# Substitutions in a minibinder against coatomer subunit zeta

The target is coatomer subunit zeta from Neoptera.

Target sequence: MNRGGSSKVVQHNHSTMPQGDQDRDFWQREPTLYTVKGMAILDNDGNRILAKYYDKNLFPTPKDQKMFEKNLFSKTHRANAEIIMLDGLTCIYKSNVDLFFYVMGLSHENELILMSVLNCLYDSVSQILRKNVEKRAVLDSLDIVMLAMDEICDGGIILDADASSVVQRVALRTDDIPLGEQTVAQVLQSAKEQLKWSLLK

Starting minibinder sequence: MESLEERLEKLSKNPYIVYRLLTKLLRMYRDADDPDEAEEMFKIFLHILKILSEIAKSTGDDDFLNFLEIQKDNVESSN

The predicted pose of the binder on its target:
Amino acid sequence: MNRGGSSKVVQHNHSTMPQGDQDRDFWQREPTLYTVKGMAILDNDGNRILAKYYDKNLFPTPKDQKMFEKNLFSKTHRANAEIIMLDGLTCIYKSNVDLFFYVMGLSHENELILMSVLNCLYDSVSQILRKNVEKRAVLDSLDIVMLAMDEICDGGIILDADASSVVQRVALRTDDIPLGEQTVAQVLQSAKEQLKWSLLK
Amino acid sequence: MESLEERLEKLSKNPYIVYRLLTKLLRMYRDADDPDEAEEMFKIFLHILKILSEIAKSTGDDDFLNFLEIQKDNVESSN
């Protein structure tokens, strides 16, 4: 397995114009901001807790995403490595107690950049949960964790890889979410009424 | 006068309101001690998810659809 191959792959395309690998090298010749293909948090059974996939060609359906996650978990949960190549993707991962954190990019992407995104994701979640990084804590704060994921990366483009900055903005945006207890109660009551009428049919 | 669908559609203009709403509802389901209360919350949660899924499909918001699937899987997966 080669390192520096992503930059050398670009140079290979210059010397042999019509090559069989041209499809994978095409995007290497153009500047791209779409570094991250996905981020995922899985539990100890490989079941999804949260995930964001930014490329419909790589991850077109929820079924394809769940199949990828099962394969990813099976190859990483017992591994003694922090990186694997799977389906043309570089997958960087980190585990803690009952959670597995993943960041995916194309195989030619700079792994150190992907690792900085993973560390930002993990450290942001750790700060949000007051270092209680476990499945139950994430489930109790899914809205906040999803907001953090969106502060780090949007549409495959890295917005911020500094966890302290991400957490600060998440806190500000969390304070701006206008959802009061009266609105929650009104939604609950309306749902109860609709379910009551459905049962009476 | 405002239907549940209309209310959820308005809230969905900011998806993070809906994320918070669903997180609160999931918490209420998990914290319910009474099996009858838990079943009622489960039905309410799935009913709201169904409506939000229809809204998300009509707007084509893939991130919103993905979040709703995660929440459905979380509430339906045992243990």
């Amino acid at each position: 397995m080669n390192r520096g191959g992503s930059s050398k792959v670009v140079q290979h395309n210059h010397s042999t114009m019509p090559q069989g690998d041209q499809d994978r090298d095409f995007w290497q010749r153009e500047p791209t901001l779409y570094t991250v293909k996905g981020m995922a948090i899985l539990d100890n059974d490989g079941n999804r807790i949260l995930a964001k996939y930014y490329d419909k060609n790589l991850f077109p359906t929820p079924k394809d995403q769940k199949m990828f996650e099962k394969n990813l978990f099976s190859k990483t949960h017992r591994a003694n490595a922090e990186i694997i190549m799977l389906d043309g993707l570089t997958c960087i991962y980190k585990s803690n107690v009952d959670l597995f954190f993943y960041v995916m990019g194309l195989s030619h992407e700079n792994e150190l950049i992907l690792m900085s995104v993973l560390n930002c994701l993990y450290d942001s979640v750790s700060q949000i949960l007051r270092k209680n990084v476990e499945k139950r804590a994430v489930l109790d704060s899914l809205d906040i964790v999803m907001l953090a994921m969106d502060e780090i990366c949007d549409g495959g483009i890295i917005l911020d890889a500094d966890a302290s900055s991400v957490v600060q903005r998440v806190a500000l945006r969390t304070d701006d979410i206008p959802l009061g207890e009266q609105t929650v109660a009104q939604v609950l009551q309306s749902a109860k009424e609709q379910l009551k009428w459905s049962l009476l049919k | 006068m405002e239907s549940l669908e209309e209310r959820l559609e308005k809230l969905s203009k900011n998806p993070y309101i809906v994320y918070r709403l669903l997180t609160k509802l999931l918490r209420m389901y998990r914290d319910a001690d009474d099996p009858d209360e838990a079943e009622e919350m489960f039905k309410i949660f799935l009913h709201i998810l169904k409506i939000l899924s229809e809204i998300a499909k009509s707007t084509g918001d893939d991130d919103f659809l993905n979040f709703l699937e995660i929440q459905k899987d979380n509430v339906e997966s045992s243990n």

All structures and binding effects described here are computed, and none has been measured.

## R7D and Y16F

R7D with Y16F yields a binder predicted to grip the target far less firmly than the running best, here the starting design. In binder helix 1, Arg7 hydrogen-bonds to target Gln186 and rests against Val187, whereas the shorter Asp makes no lasting contact. In helix 2, Phe16 still meets target Leu147 but lacks the hydroxyl that bonds to Asp150. Either loss could contribute, and neither substitution is kept.

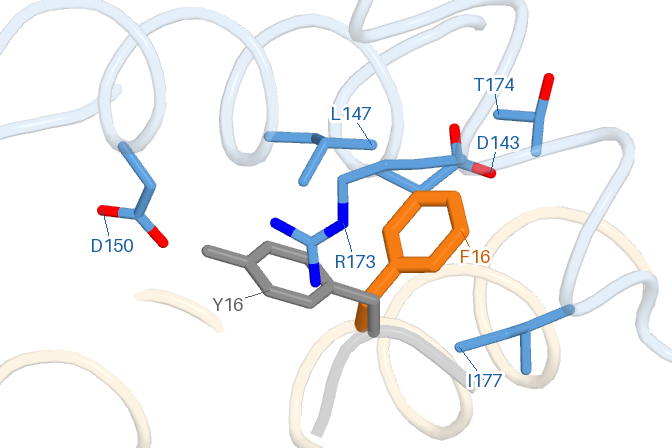
Y16F near target Asp143, Leu147 and Asp150, with the old side chain gray, the new one orange and target residues blue. Throughout, dashed lines are the polar contacts of just the one model drawn; the text follows the consensus of the predictions, so the two can differ.

## I17M, Y19H, L21R and N74D

Together, I17M, Y19H, L21R and N74D are a large predicted loss for binding, and the complex cannot be modelled reliably. In the running best, binder Ile17 touches target Pro178 and Leu179, Tyr19 meets Asp143 and Met146, Leu21 meets Val184, and Asn74 meets Leu139. Placing charges against nonpolar Val184 and Leu139 may be costly. The set is discarded.

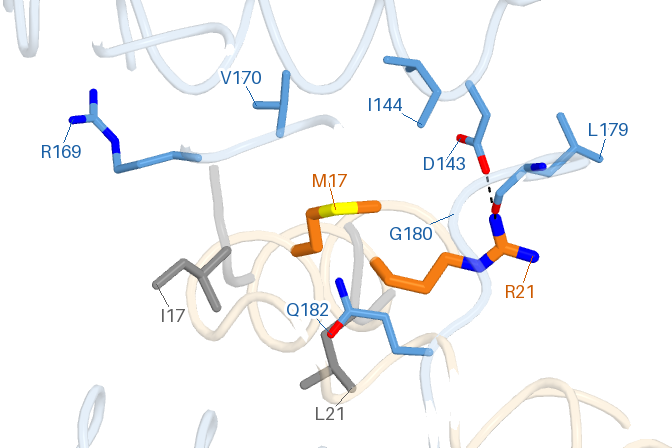
I17M and L21R, shown with target Asp143, Val170, Leu179 and Gln182.

## L4S, L11N, N66Y and F67I

The variant with L4S, L11N, N66Y and F67I behaves in the predictions as a severely compromised binder, with no dependable bound arrangement. Binder Leu4 originally lies along the target helix from Val187 to Gln194, Leu11 touches Thr183, and Phe67 in helix 4 covers Leu50 and Met146; Asn66 is peripheral. Shrinking these hydrophobic side chains plausibly weakens both ends of the interface, and the candidate is dropped.

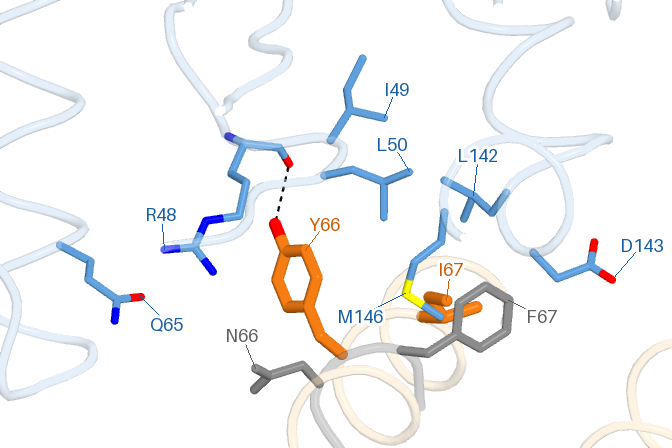
F67I and N66Y near target Arg48, Leu50, Gln65 and Met146.

## R20W and N74M

R20W with N74M seems to hurt predicted binding badly, leaving the binder's placement uncertain. Binder Arg20 forms a salt bridge with target Asp143 and bonds to the Thr174 backbone, beside Ile177 and Leu179. A rigid indole may fit this space poorly, although its effect cannot be separated from that of Met74, at the position facing target Leu139. Neither is retained.

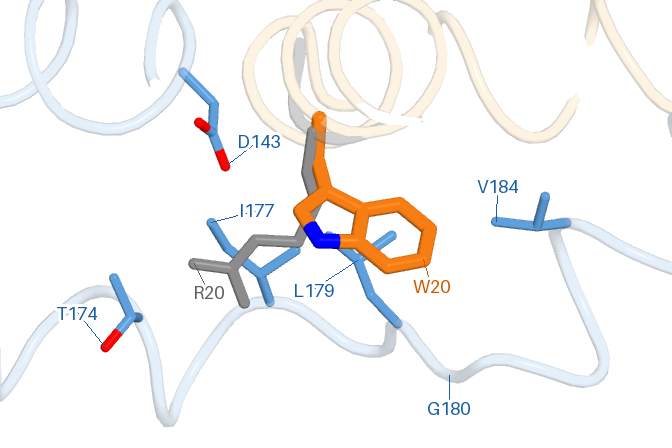
R20W among target Asp143, Thr174, Ile177 and Leu179.

## R7K, I17L, L26Q and R27P

Combining R7K, I17L, L26Q and R27P gives a much weaker computed grip than the running best. Binder Lys7 moves its hydrogen bond from target Gln186 to Ser190, and Leu17 trades Pro178 and Leu179 for Ile177. Positions 26 and 27 have little contact before or after, but proline lacks a backbone NH and may distort helix 2. The starting design stands.

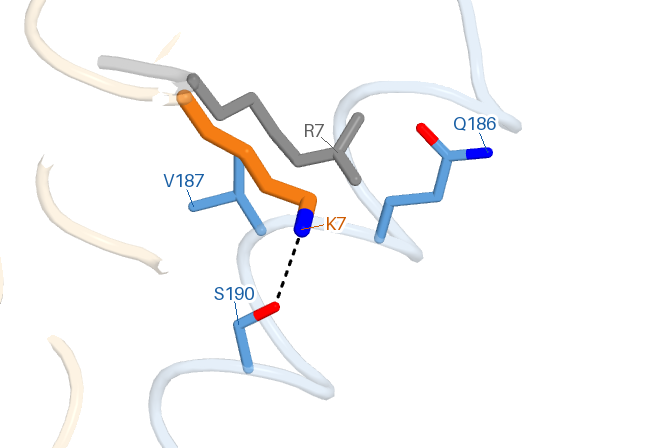
R7K beside target Gln186, Val187 and Ser190.

## R27Y, R30Q, H47F and I70M

R27Y, R30Q, H47F and I70M amount to a major predicted setback, and no credible complex emerges. Phe47 in binder helix 3 cannot reproduce the histidine's hydrogen bond to target Gln194, nor can Gln30 form the arginine's salt bridge to Asp140. Binder Ile70, against target Arg48 and Ile49, and the marginal Arg27 also change, so the cause is unresolved. All are set aside.

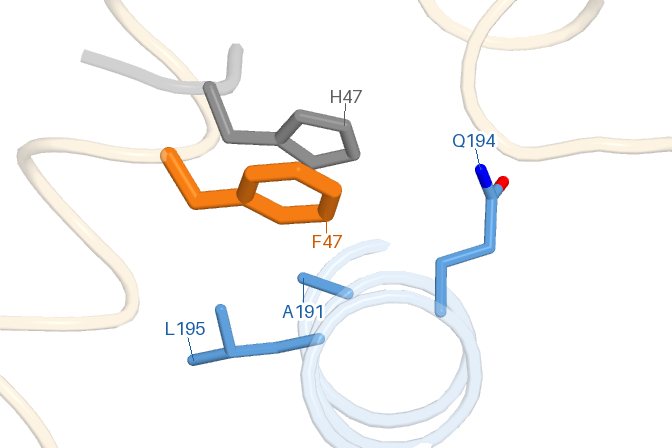
H47F beside target Ala191, Gln194 and Leu195.

## P15R, R30L, N66Q and S77R

The variant carrying P15R, R30L, N66Q and S77R is modelled as an improved binder. Binder Arg30 pairs with target Asp140 but sits close to the equally positive Arg136. Leucine gives up both the salt bridge and the repulsion, nestling against Arg136 and Leu139. In helix 4, Gln66 bonds to target Gln65 and Arg77 reaches Asn47, while position 15 stays off the interface. Charge relief and added contact may share the credit. This candidate becomes the running best.

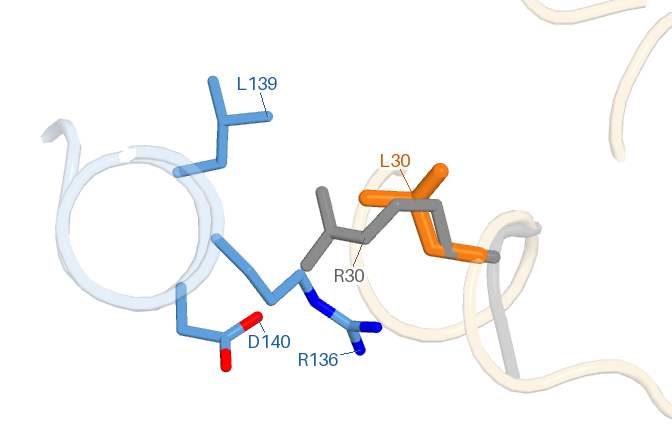
R30L near target Arg136, Leu139 and Asp140.

## R7K, R20E, L30R and D63Y

R7K, R20E, L30R and D63Y together appear to damage predicted binding heavily. Binder Glu20 loses the salt bridge to target Asp143 and brings a negative charge toward that acidic region. Arg30 regains target Asp140 but revives the repulsion with Arg136, which also loses binder Asp31 as a partner. Tyr63 forfeits a salt bridge to target Lys56, and Lys7 again bonds to Ser190. Poor charge matching is a likely explanation, and none is adopted.

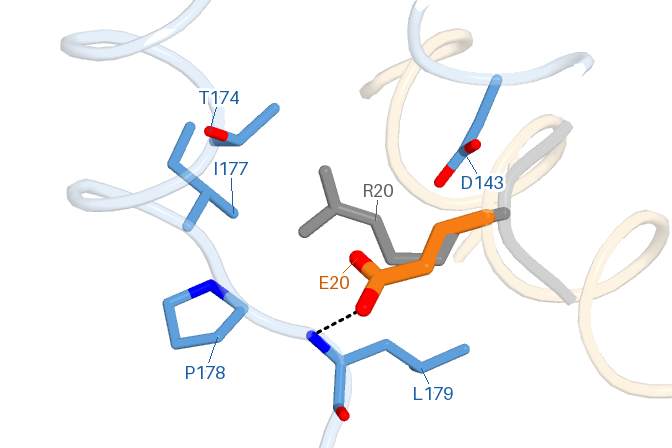
R20E near target Asp143, Thr174, Ile177 and Leu179.

## R20A and I44A

R20A with I44A produces a binder expected to hold the target more firmly than the running best. Binder Ala20 surrenders the salt bridge to target Asp143 and the backbone bonds to Thr174 and Ile177. Ala44 only grazes target Leu188, Lys192 and Leu195, which isoleucine contacts fully. These losses do not explain the gain. Smaller side chains may let the helices settle better, since binder Arg7, Ile17 and Thr23 now reach target Val187, Leu179 and Leu142, respectively. Both alanines are carried forward.

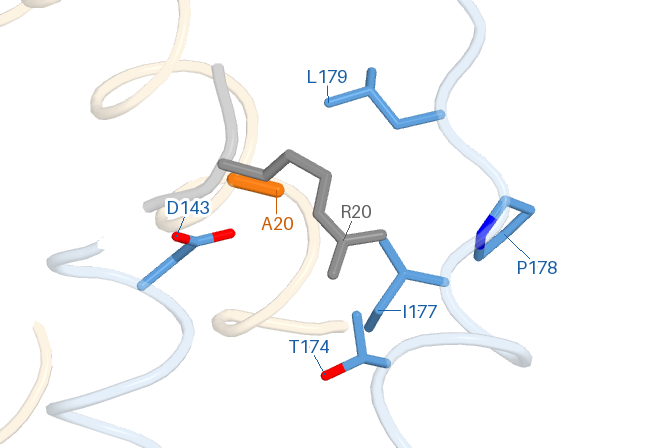
R20A near target Asp143, Thr174, Ile177 and Leu179.

## T23N, A44I, H47N and N74V

The set T23N, A44I, H47N and N74V is a predicted loss for binding. Binder Asn23 covers less of target Asp140 to Asp143 than threonine does and shifts its backbone bond from Asp143 to Leu139. Asn47 keeps the bond to target Gln194 but leaves Ala191 and Leu195, and Val74 cannot bond to the Ile49 backbone. The restored Ile44 meets target Ala191 and Lys192, apparently without compensating. The running best is unchanged.

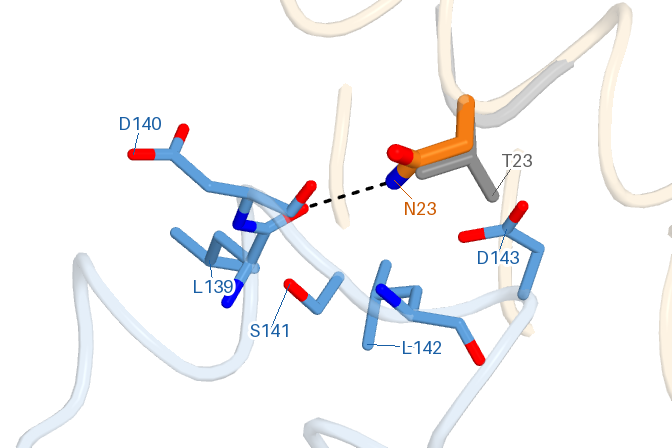
T23N alongside target residues Leu139 to Asp143.

## K24R and L25I

The K24R and L25I variant is computed to be roughly equivalent to the running best. Binder Arg24 stays against target Leu179 and Val184, exchanging the salt bridge to Glu181 for a bond to the Leu179 backbone. Ile25 withdraws from target Val184 and Leu188 while binder Met28 gains contact with Leu188. These exchanges may cancel, and neither substitution is kept.

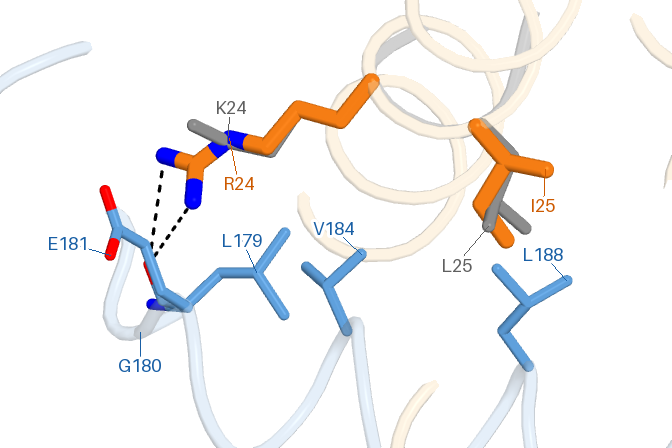
K24R and L25I near target Leu179, Glu181, Val184 and Leu188.

## D31Q and N74D

D31Q with N74D seems to reduce predicted binding sharply. Neutral Gln31 in the binder loses the salt bridge to target Arg136. Asp74 lacks the amide donor that bonds to the target Ile49 backbone and only brushes Leu139, where a charge is probably unwelcome. Binder Thr23 and Leu30 also lose contacts nearby. The pair is discarded.

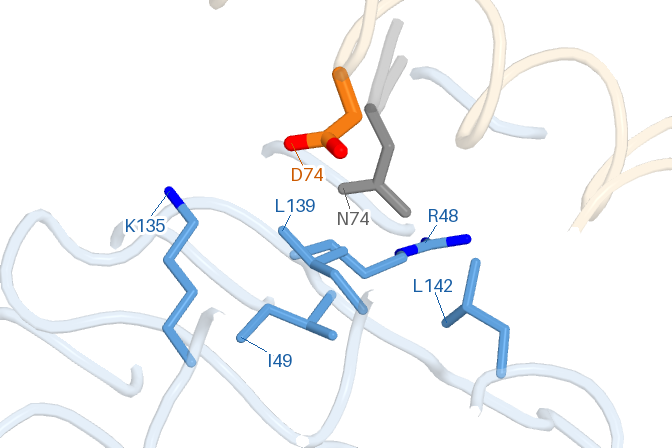
N74D near target Ile49, Lys135 and Leu139.

## Y16A and R27K

Y16A with R27K gives a binder whose predicted grip is about as firm as that of the running best. Binder Ala16 leaves target Leu147 and Asp150 and touches Ile177, while Tyr19 takes over contact with Leu147. Lys27 stays on target Asp140 but loses its backbone bond and approaches positive Arg136. The Tyr16 hydrogen bond thus looks dispensable here, which casts some suspicion on R7D in the first candidate. The running best remains.

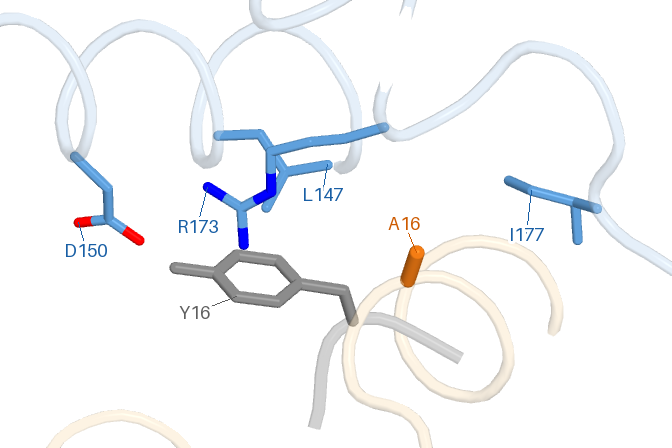
Y16A near target Leu147, Asp150 and Ile177.

## D62E and N74F

D62E with N74F makes little predicted difference to binding. Binder Glu62 preserves the salt bridge to target Lys56. Phe74 loses the bond to the target Ile49 backbone but keeps contact with Leu139, so an aromatic ring may make up for the missing polar interaction. Neither substitution is carried forward.

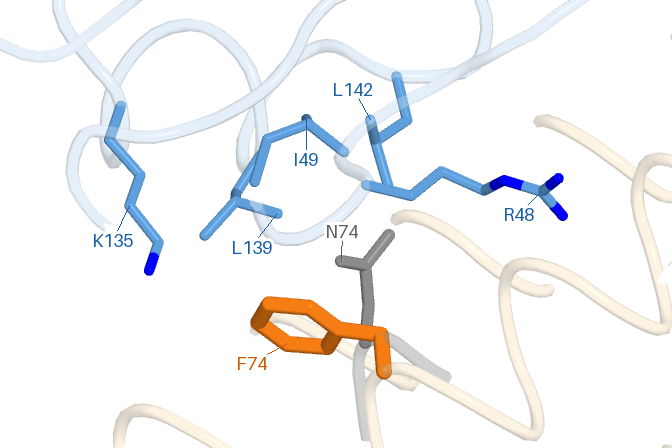
N74F near target Arg48, Ile49, Leu139 and Leu142.

## E5G, L8F, M28L and F67H

The variant with E5G, L8F, M28L and F67H is modelled as a much poorer binder. Binder His67 retains only Met146 from the hydrophobic patch of target Leu50, Leu142 and Met146. Gly5 loses a hydrogen bond to target Gln194 and may loosen helix 1. Phe8 gains target Val187, but binder Arg7 loses its packing there, and position 28 stays marginal. The candidate is dropped.

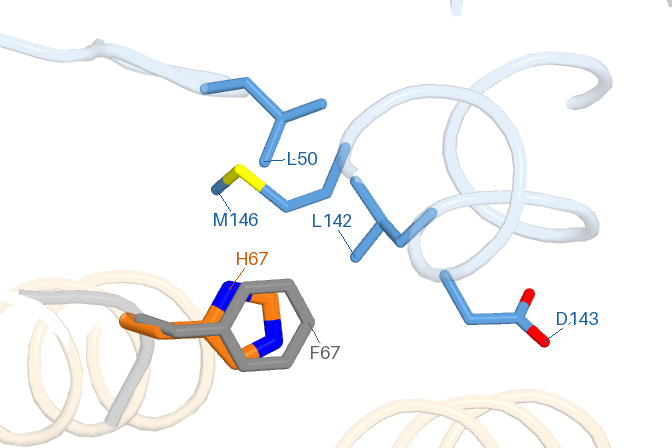
F67H near target Leu50, Leu142 and Met146.

## The best design

The best design in the predictions carries P15R, R20A, R30L, I44A, N66Q and S77R. It is expected to bind better than the starting design, and its interface is modelled with confidence.

Final sequence: MESLEERLEKLSKNRYIVYALLTKLLRMYLDADDPDEAEEMFKAFLHILKILSEIAKSTGDDDFLQFLEIQKDNVERSN

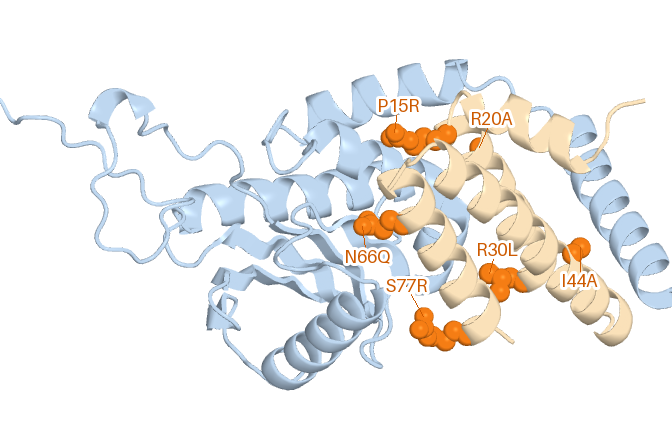
The final complex, with the target pale blue, the binder pale orange and side chains that differ from the start as orange spheres.

## What the predictions favor

Every candidate combines substitutions, so preferences at single positions are inferences. The predictions favor hydrophobic coverage: binder Leu4, Leu21, Leu25 and Ile48 along target Val184 to Ala191, Ile17 on Pro178 and Leu179, and Phe67 on Leu50, Leu142 and Met146. Binder Thr23 fits against target Asp140 to Asp143, while Arg7 and His47 combine packing with hydrogen bonds to Gln186 and Gln194.

Beside target Arg136, they favor nonpolar Leu30 and acidic Asp31 in the binder, and binder acids at 62 and 63 complement target Lys56 and Lys52. Alanine at 20 and 44 is favored as a pair, despite the contacts it sacrifices. Position 74 accepts Asn or Phe, and position 16 tolerates Ala alongside Lys27.

The predictions argue against Trp or Glu at binder position 20, Arg at 30, Asp at 74, proline in the middle of helix 2, and replacing Arg7 or shrinking Phe67.